Researcher: The target is an HPF/RaiA family ribosome-associated protein from an Acidobacteriota bacterium: MGVSIELQNLGDAQLCREITAQVEHALSDRRGAWRVSIAASRASENWEMRIEGPHGFERSYSLAGSAGEHQPEAIRRLIAQLVPPNRLP

The starting binder is a nanobody, numbered sequentially rather than by an antibody scheme: QVQLQESGGGLVQAGSSLRLACAATGSVSSILSMGWYRQAPGKQRGMVAIITSDGSTNYADSVKGRFTISRDNAKNTVYLQMNSLKPEDTATYYCHANLRIPGAPSYVSESYWGQGTQVTVSS

Predicted structure:
């Protein structure tokens, strides 16, 4: 069981370390292998997040805004909401 | 869940026009915005035009005045009218939709992409 994280164009190394830790925390009790990628676009203020998991789980999300939506704890809570707990096949 | 189907791409000469269409089917009542992105070989995918459910539009600077996005709500279809095409407009054009996620914060939406349609503009 593991979590693979790829972050692109987010800039600040400290922020990236915090986001990585929060994503790992959000998925730590989910079974199977998970991959999360988060990228900032040069063309918009949105971050694009993709979550992949077991049994073909794949979802893509746009994270709009600047007012706290990109904070590591907010990302953790969001991923916990978006990925159902327990027995994901 | 929503399926997006693009059409209207092709090979044209510089100065020509093309009209792209993207039809949405499925859970279309959840769509917050639709739009067009494009990607040329070796480049990042970039926004071209977006239309929101309230009718507001936004365009990349490189296409302002030449491209127009519009929507037919009865058909759940968006169109991109591309006039005065240039070789620099050559790219794969992707339809994109943002959908509301029930119960989630308003700043997060689910993204859906079409398979893309090729536009090639020869000089």

Where do they meet?

Modeller: The binder's CDR3 loop lies along the target strand R59 to A64. Binder Y107, S109 and S111 form backbone hydrogen bonds with target A64, S62 and S60, respectively. Nearby are the target's loop residue E69 and a helix bearing L78, Q81 and L82. All structures and binding effects here are computed, not measured.

Researcher: What does N98D+A104D+V108P do as the first step?

Modeller: Binder N98 hydrogen-bonds to target S62, A104 grazes target Q81, and V108 rests against target Y61, L63 and L78. The modelled interaction gets far weaker, with no reliable pose, so the starting design remains the baseline. Proline may disrupt the strand pairing, but the two aspartates could also contribute.

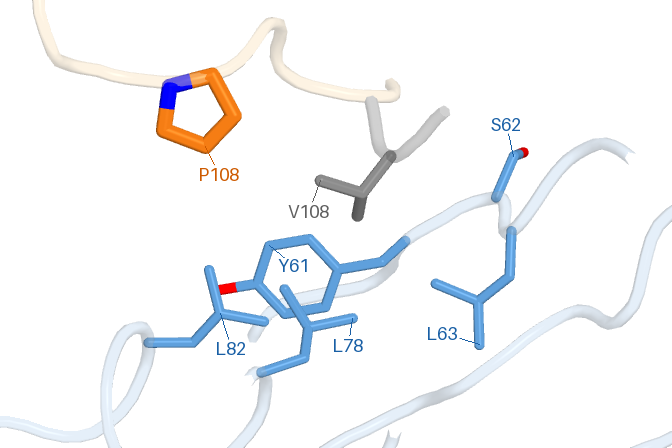
V108P overlaid on the baseline pose near target Y61, L63 and L78, with the old side chain gray, the new one orange and target residues blue. Throughout, dashed lines are the polar contacts of just the one model drawn; the text goes by what most predictions agree on, which may be fewer bonds.

Researcher: How about A104L+Y107S?

Modeller: Binder A104 only brushes target Q81, while Y107 pairs with target A64 and leans on A64 and E69. Predicted affinity is higher, and both edits enter the baseline. S107 keeps the backbone pairing and adds a hydrogen bond to target E69, and L104 lightly contacts target L78, Q81 and L82. Binder V108 trades target Y61 for E69, and binder G103 loses its bond to target Q81. A small hydroxyl may suit the carboxylate, and leucine the helix's hydrophobic face, but neither edit is isolated.

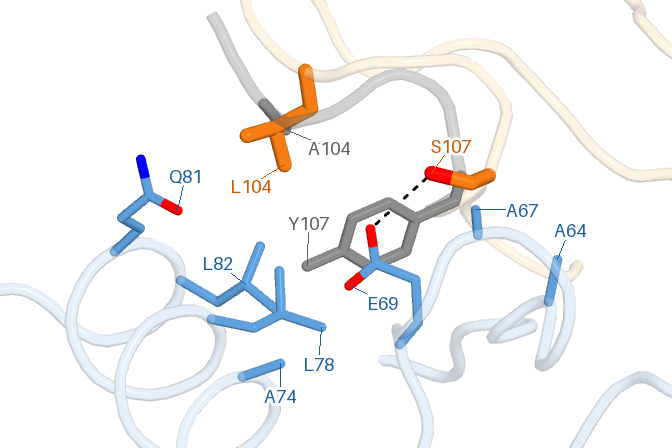
Y107S and A104L with target A64, E69, L78, Q81 and L82.

Researcher: And E110Y?

Modeller: Binder E110 forms a salt bridge with target R59 and lies against target Y61. The edit is predicted to be helpful and is carried forward. Y110 hydrogen-bonds to R59 and presses against both residues. Its ring probably supplies a broader contact surface while its hydroxyl preserves a polar link.

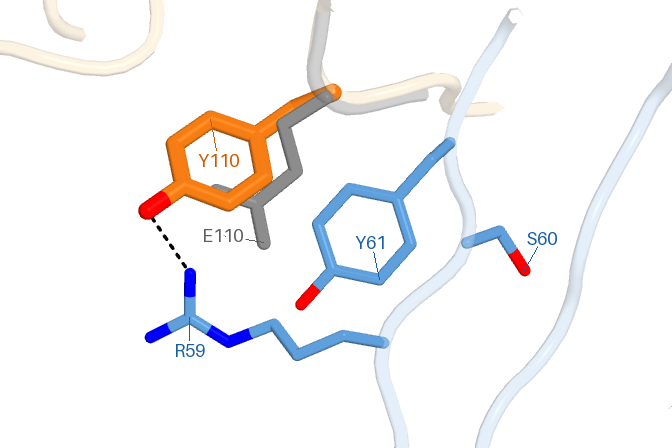
E110Y with target R59, S60 and Y61.

Researcher: What happens with S33G+G103F?

Modeller: Neither S33 in CDR1 nor G103 in CDR3 has a consistent target contact. Predicted affinity is lower, so the baseline stays. The replacements make no lasting contact either, and the binder's framework residue Y37 loses touch with target A43. The contacts offer no clear explanation.

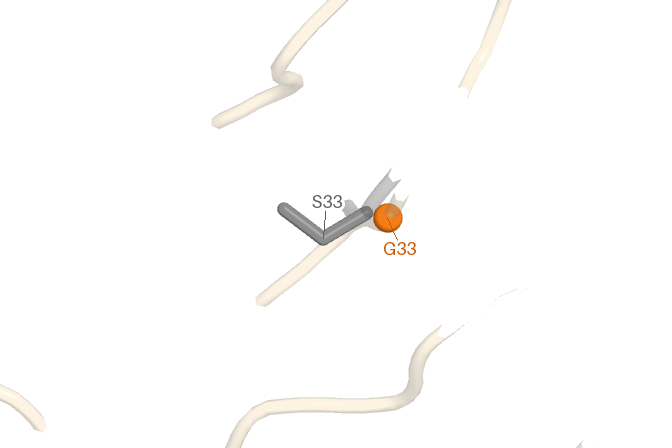
S33G, with no target residue near enough to draw.

Researcher: What about S33G alone?

Modeller: This removes the same serine, which has no regular partner on the target. The edit is predicted to be harmless, but brings no gain and is not kept. G33 also stays out of the interface. Binder Q44 loses a contact with target R42, apparently at little cost.

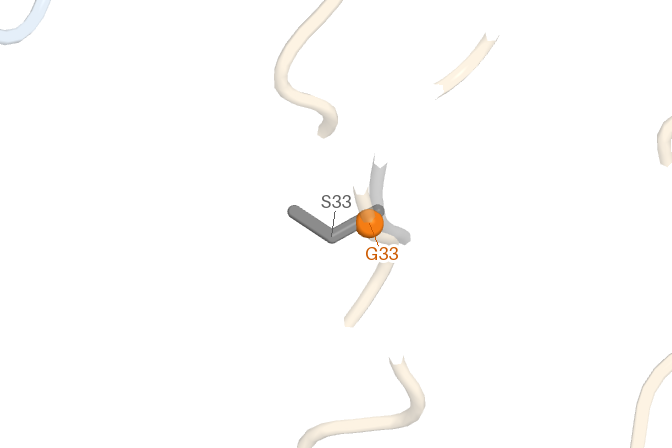
S33G, with no target residue in drawing range.

Researcher: How does P105F+S111A fare?

Modeller: Binder P105 skims target E69. Binder S111 pairs with the backbone of target S60, sits against S60 and Y61, and hydrogen-bonds to target E48. The pair is predicted to be severely damaging and is dropped. No dependable pose emerges. Alanine lacks the hydroxyl for the E48 bond, though losing proline could matter as well.

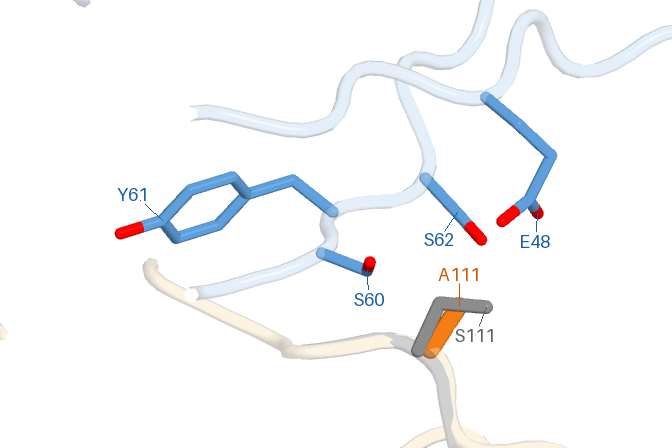
S111A overlaid on the baseline pose near target E48, S60, Y61 and S62.

Researcher: And P105R?

Modeller: Binder P105 has just that glancing contact with target E69. The modelled interaction gets much weaker, and proline stays. The variant cannot be placed with confidence. Since proline touches so little, its likely role is to shape CDR3, which would also fit the result with phenylalanine here.

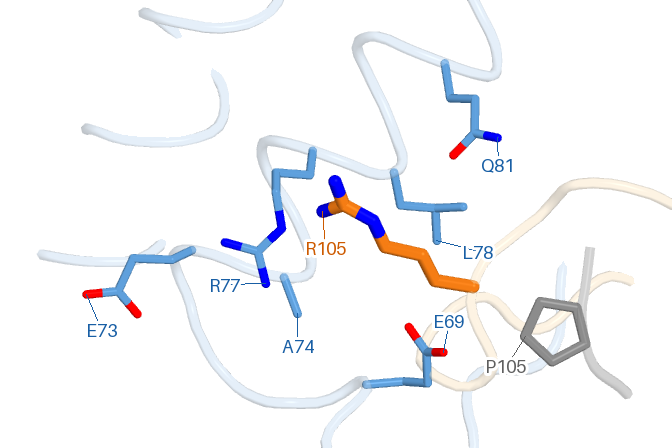
P105R overlaid on the baseline pose near target E69, R77 and L78.

Researcher: What comes of N98L+Y110L?

Modeller: Binder N98 hydrogen-bonds to target S62, while Y110 bonds to target R59 and covers R59 and Y61. Predicted affinity is far lower, so neither edit is kept. L98 still touches S62 and L110 still touches Y61, but both hydrogen bonds vanish, and binder S107 no longer nestles against target E69. Hydrophobic contact seems a poor substitute here, though each edit's share is unknown.

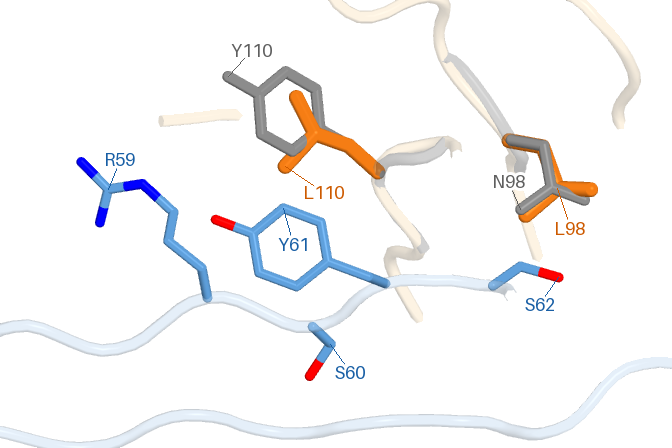
Y110L and N98L with target R59, Y61 and S62.

Researcher: What does S107A+V108L+S111N do?

Modeller: Besides their backbone pairing, binder S107 and S111 hydrogen-bond to target E69 and E48, respectively. V108 fits against target L63, E69 and L78. This step is predicted to be very harmful, leaving the baseline unchanged. There is no trustworthy pose to inspect, but removing a hydroxyl and enlarging two closely fitted side chains could unsettle the paired strand.

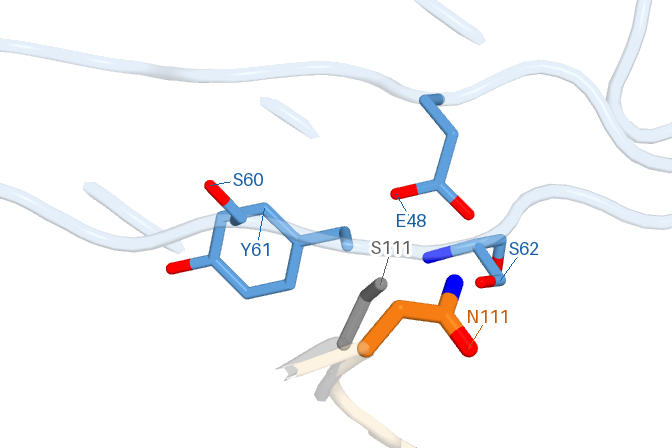
S111N overlaid on the baseline pose near target E48, S60 and S62.

Researcher: How about G103F by itself?

Modeller: Binder G103 has no persistent target contact. The edit is predicted to be tolerated, with no advantage, and is not adopted. F103 finds no partner either. S33G and G103F are thus each about neutral alone yet unfavorable together, perhaps through a combined effect on loop shape.

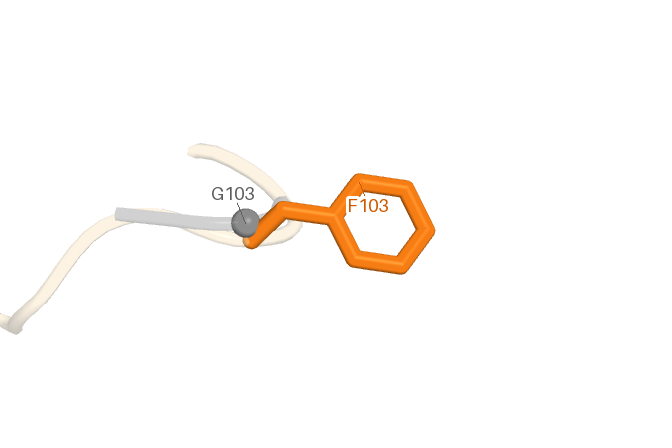
G103F, with no target residue close enough to show.

Researcher: And I101Y?

Modeller: Binder I101 rests on the ring of target Y61. Predicted affinity is much lower, so isoleucine remains. The variant has no reliable placement. Tyrosine may be too bulky or the wrong shape for a space that suits a compact, branched side chain.

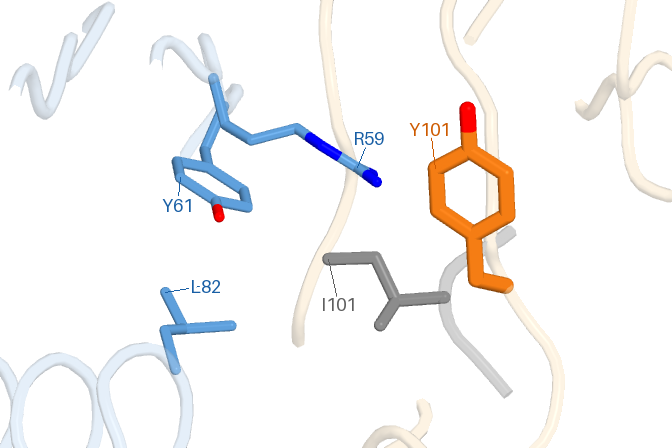
I101Y overlaid on the baseline pose near target R59, Y61 and L82.

Researcher: What follows from L104R+S109T+S111Y?

Modeller: Binder L104 brushes the target helix, S109 pairs with target S62, and S111 engages target E48, S60 and Y61. The modelled interaction gets far weaker, and the edits are discarded. With the pose uncertain, the cause is too: tyrosine could crowd the strand, threonine adds a branch beside the paired backbone, and arginine brings charge toward the target's leucines.

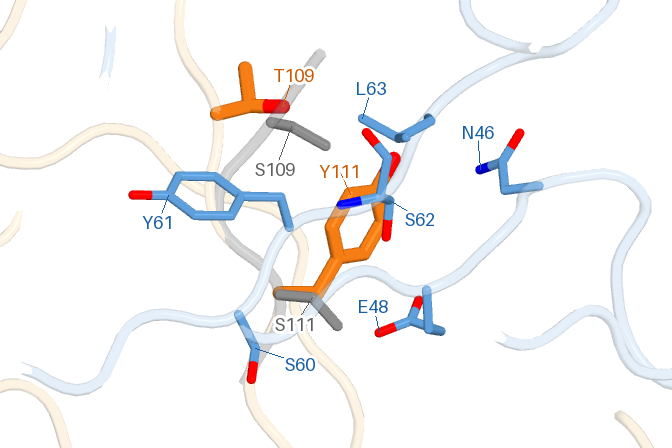
S111Y and S109T overlaid on the baseline pose near target E48, S60 and S62.

Researcher: What about S30R+H96Q+S106P?

Modeller: Binder S30 and S106 lack stable target contacts, and H96 just reaches target E48 and S62. The combination is predicted to be advantageous and becomes the baseline. Q96 keeps those light contacts, while R30 and P106 gain none. In the binder's framework, Y37 shifts from target A43 to S41, and Q44 gains contact with target N9 and a hydrogen bond to the backbone of target A40. Proline might stiffen CDR3 usefully, but no single edit can be credited.

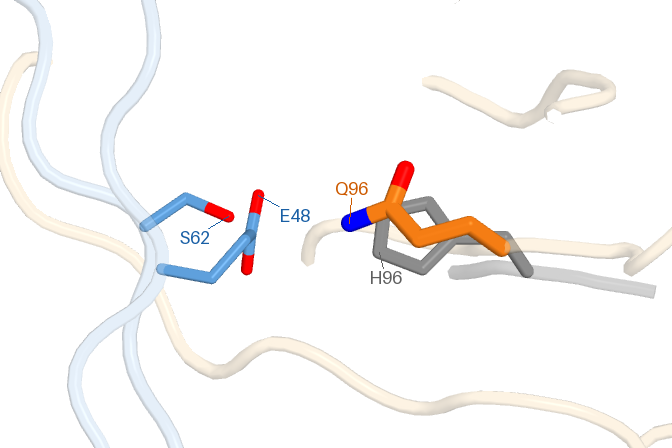
H96Q with target E48 and S62.

Researcher: How does I101P+S107Y+S109N fare?

Modeller: Binder I101 touches target Y61, S107 bonds to target A64 and E69, and S109 pairs with target S62. Predicted affinity is far lower, no convincing pose appears, and the baseline holds. The starting design accommodates Y107, so proline or asparagine may be the greater disturbance, although the surrounding loop now differs.

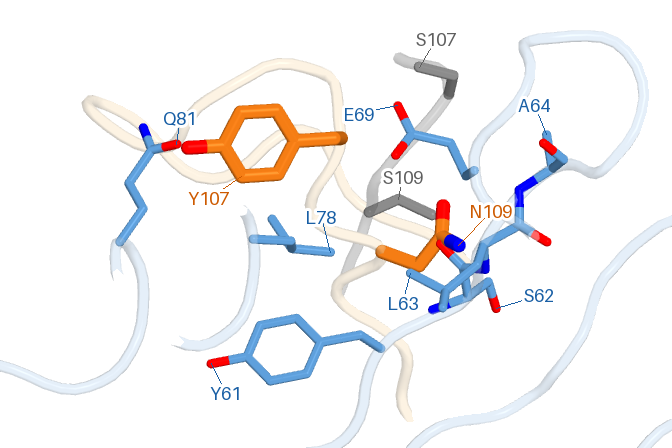
S107Y and S109N overlaid on the baseline pose near target S62, A64 and E69.

Researcher: And I101F?

Modeller: This again replaces the binder isoleucine lying against target Y61. It is predicted to be highly damaging and is not kept. As with tyrosine, there is no dependable pose. Phenylalanine has no hydroxyl, which suggests that the trouble is the ring's bulk or the loss of isoleucine's branched shape.

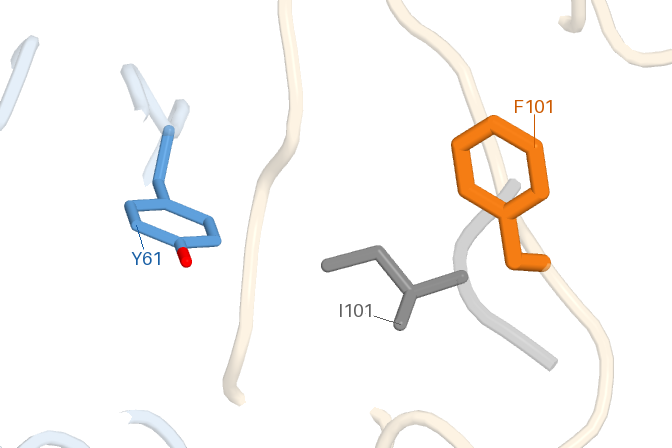
I101F overlaid on the baseline pose beside target Y61.

Researcher: What happens with P106S+S107L+Y110E?

Modeller: Binder P106 has no steady partner, S107 bonds to target A64 and E69, and Y110 now contacts only target Y61. The modelled interaction gets much weaker, with no credible pose, so the baseline stands. S106 and E110 both occur in the starting design, which casts suspicion on L107, whose side chain cannot hydrogen-bond to E69. The reversions may add to the loss.

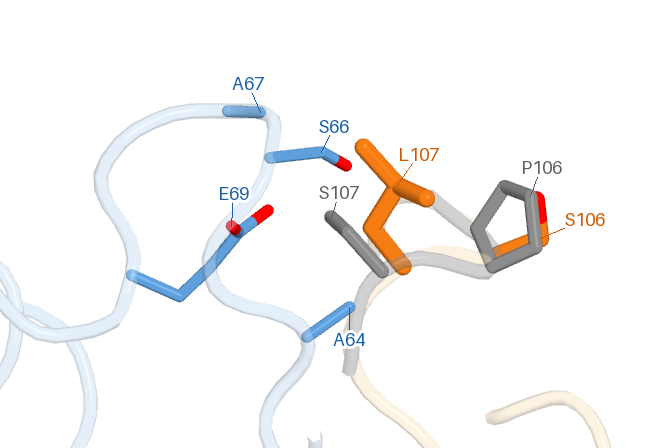
S107L and P106S with target A64, A67 and E69.

Researcher: What does Y110Q do?

Modeller: Binder Y110 lies against target Y61. Predicted affinity is lower, and tyrosine is retained. Q110 still reaches Y61, but the framework contacts rearrange: binder Y37 leaves target S41 and bonds to E48, while binder Q44 exchanges target R42 for Q8 and N9. A flexible amide probably supports this interface less well than a broad ring.

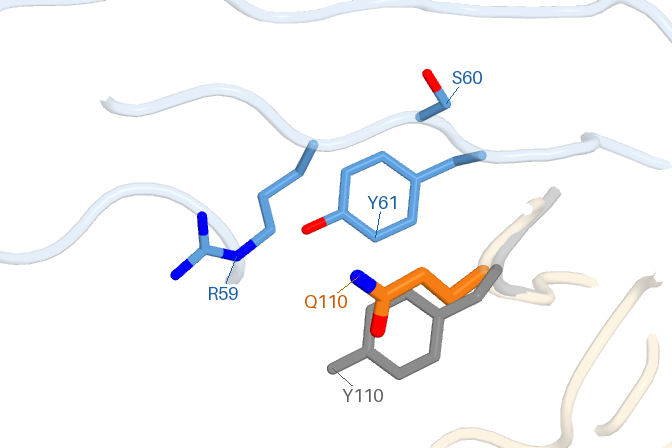
Y110Q with target R59, S60 and Y61.

Researcher: And I101L+L104F+Y112F?

Modeller: Binder I101 rests on target Y61, L104 grazes target L78, Q81 and L82, and Y112 has no consistent contact. The step is predicted to be very harmful and is not adopted. The binder takes a different pose, with L101 brushing target A13, F104 against target R17 and T20, and F112 against target N9, L10 and G11. The edits may spoil CDR3's original fit, but their effects cannot be separated.

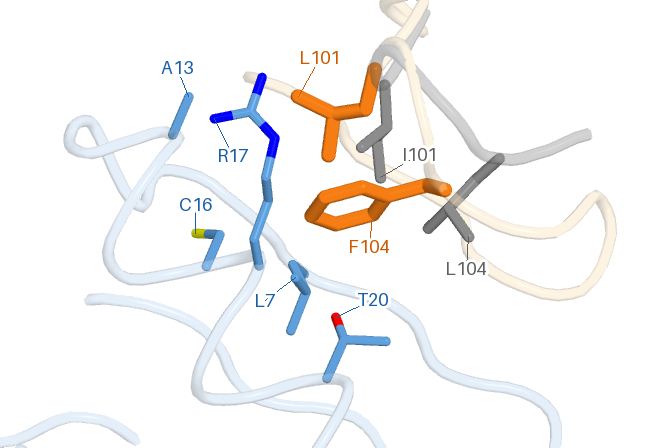
L104F and I101L, with the binders superimposed, near target A13, R17 and T20.

Researcher: Which design is best overall?

Modeller: The one carrying S30R+H96Q+A104L+S106P+Y107S+E110Y. Its interface is confidently modelled, and its predicted affinity is far higher than the starting design's. Its sequence is: QVQLQESGGGLVQAGSSLRLACAATGSVSRILSMGWYRQAPGKQRGMVAIITSDGSTNYADSVKGRFTISRDNAKNTVYLQMNSLKPEDTATYYCQANLRIPGLPPSVSYSYWGQGTQVTVSS

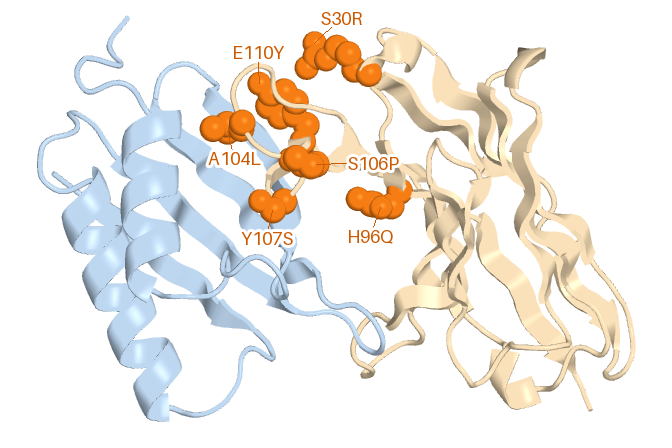
The whole final complex, with the target pale blue, the binder pale orange and side chains that differ from the start as orange spheres.

Researcher: What does this target want from a binder?

Modeller: The predictions favor a CDR3 that pairs with the target strand, joining the backbone at binder positions 107, 109 and 111 to target A64, S62 and S60. The best design has serine at all three, with S107 also bonding to target E69 and S111 to target E48 and S62. Binder N98 adds another polar link to S62. Compact, branched hydrophobic residues sit alongside: I101 against target Y61, and V108 against target L63 and L78. At binder position 110, tyrosine is preferred over glutamate or glutamine.

The binder's framework extends the interface, with Y37, Q44, R45 and M47 meeting target A40 to S44 and W113 meeting target E48, though no edit probes these positions directly.

The predictions argue most directly against aromatic residues at binder position 101 and arginine in place of P105, despite how little that proline touches. They also disfavor proline within the paired strand, larger replacements for its serines, and exchanging hydrogen-bonding side chains for leucine, but those lessons come from combined edits and are less certain.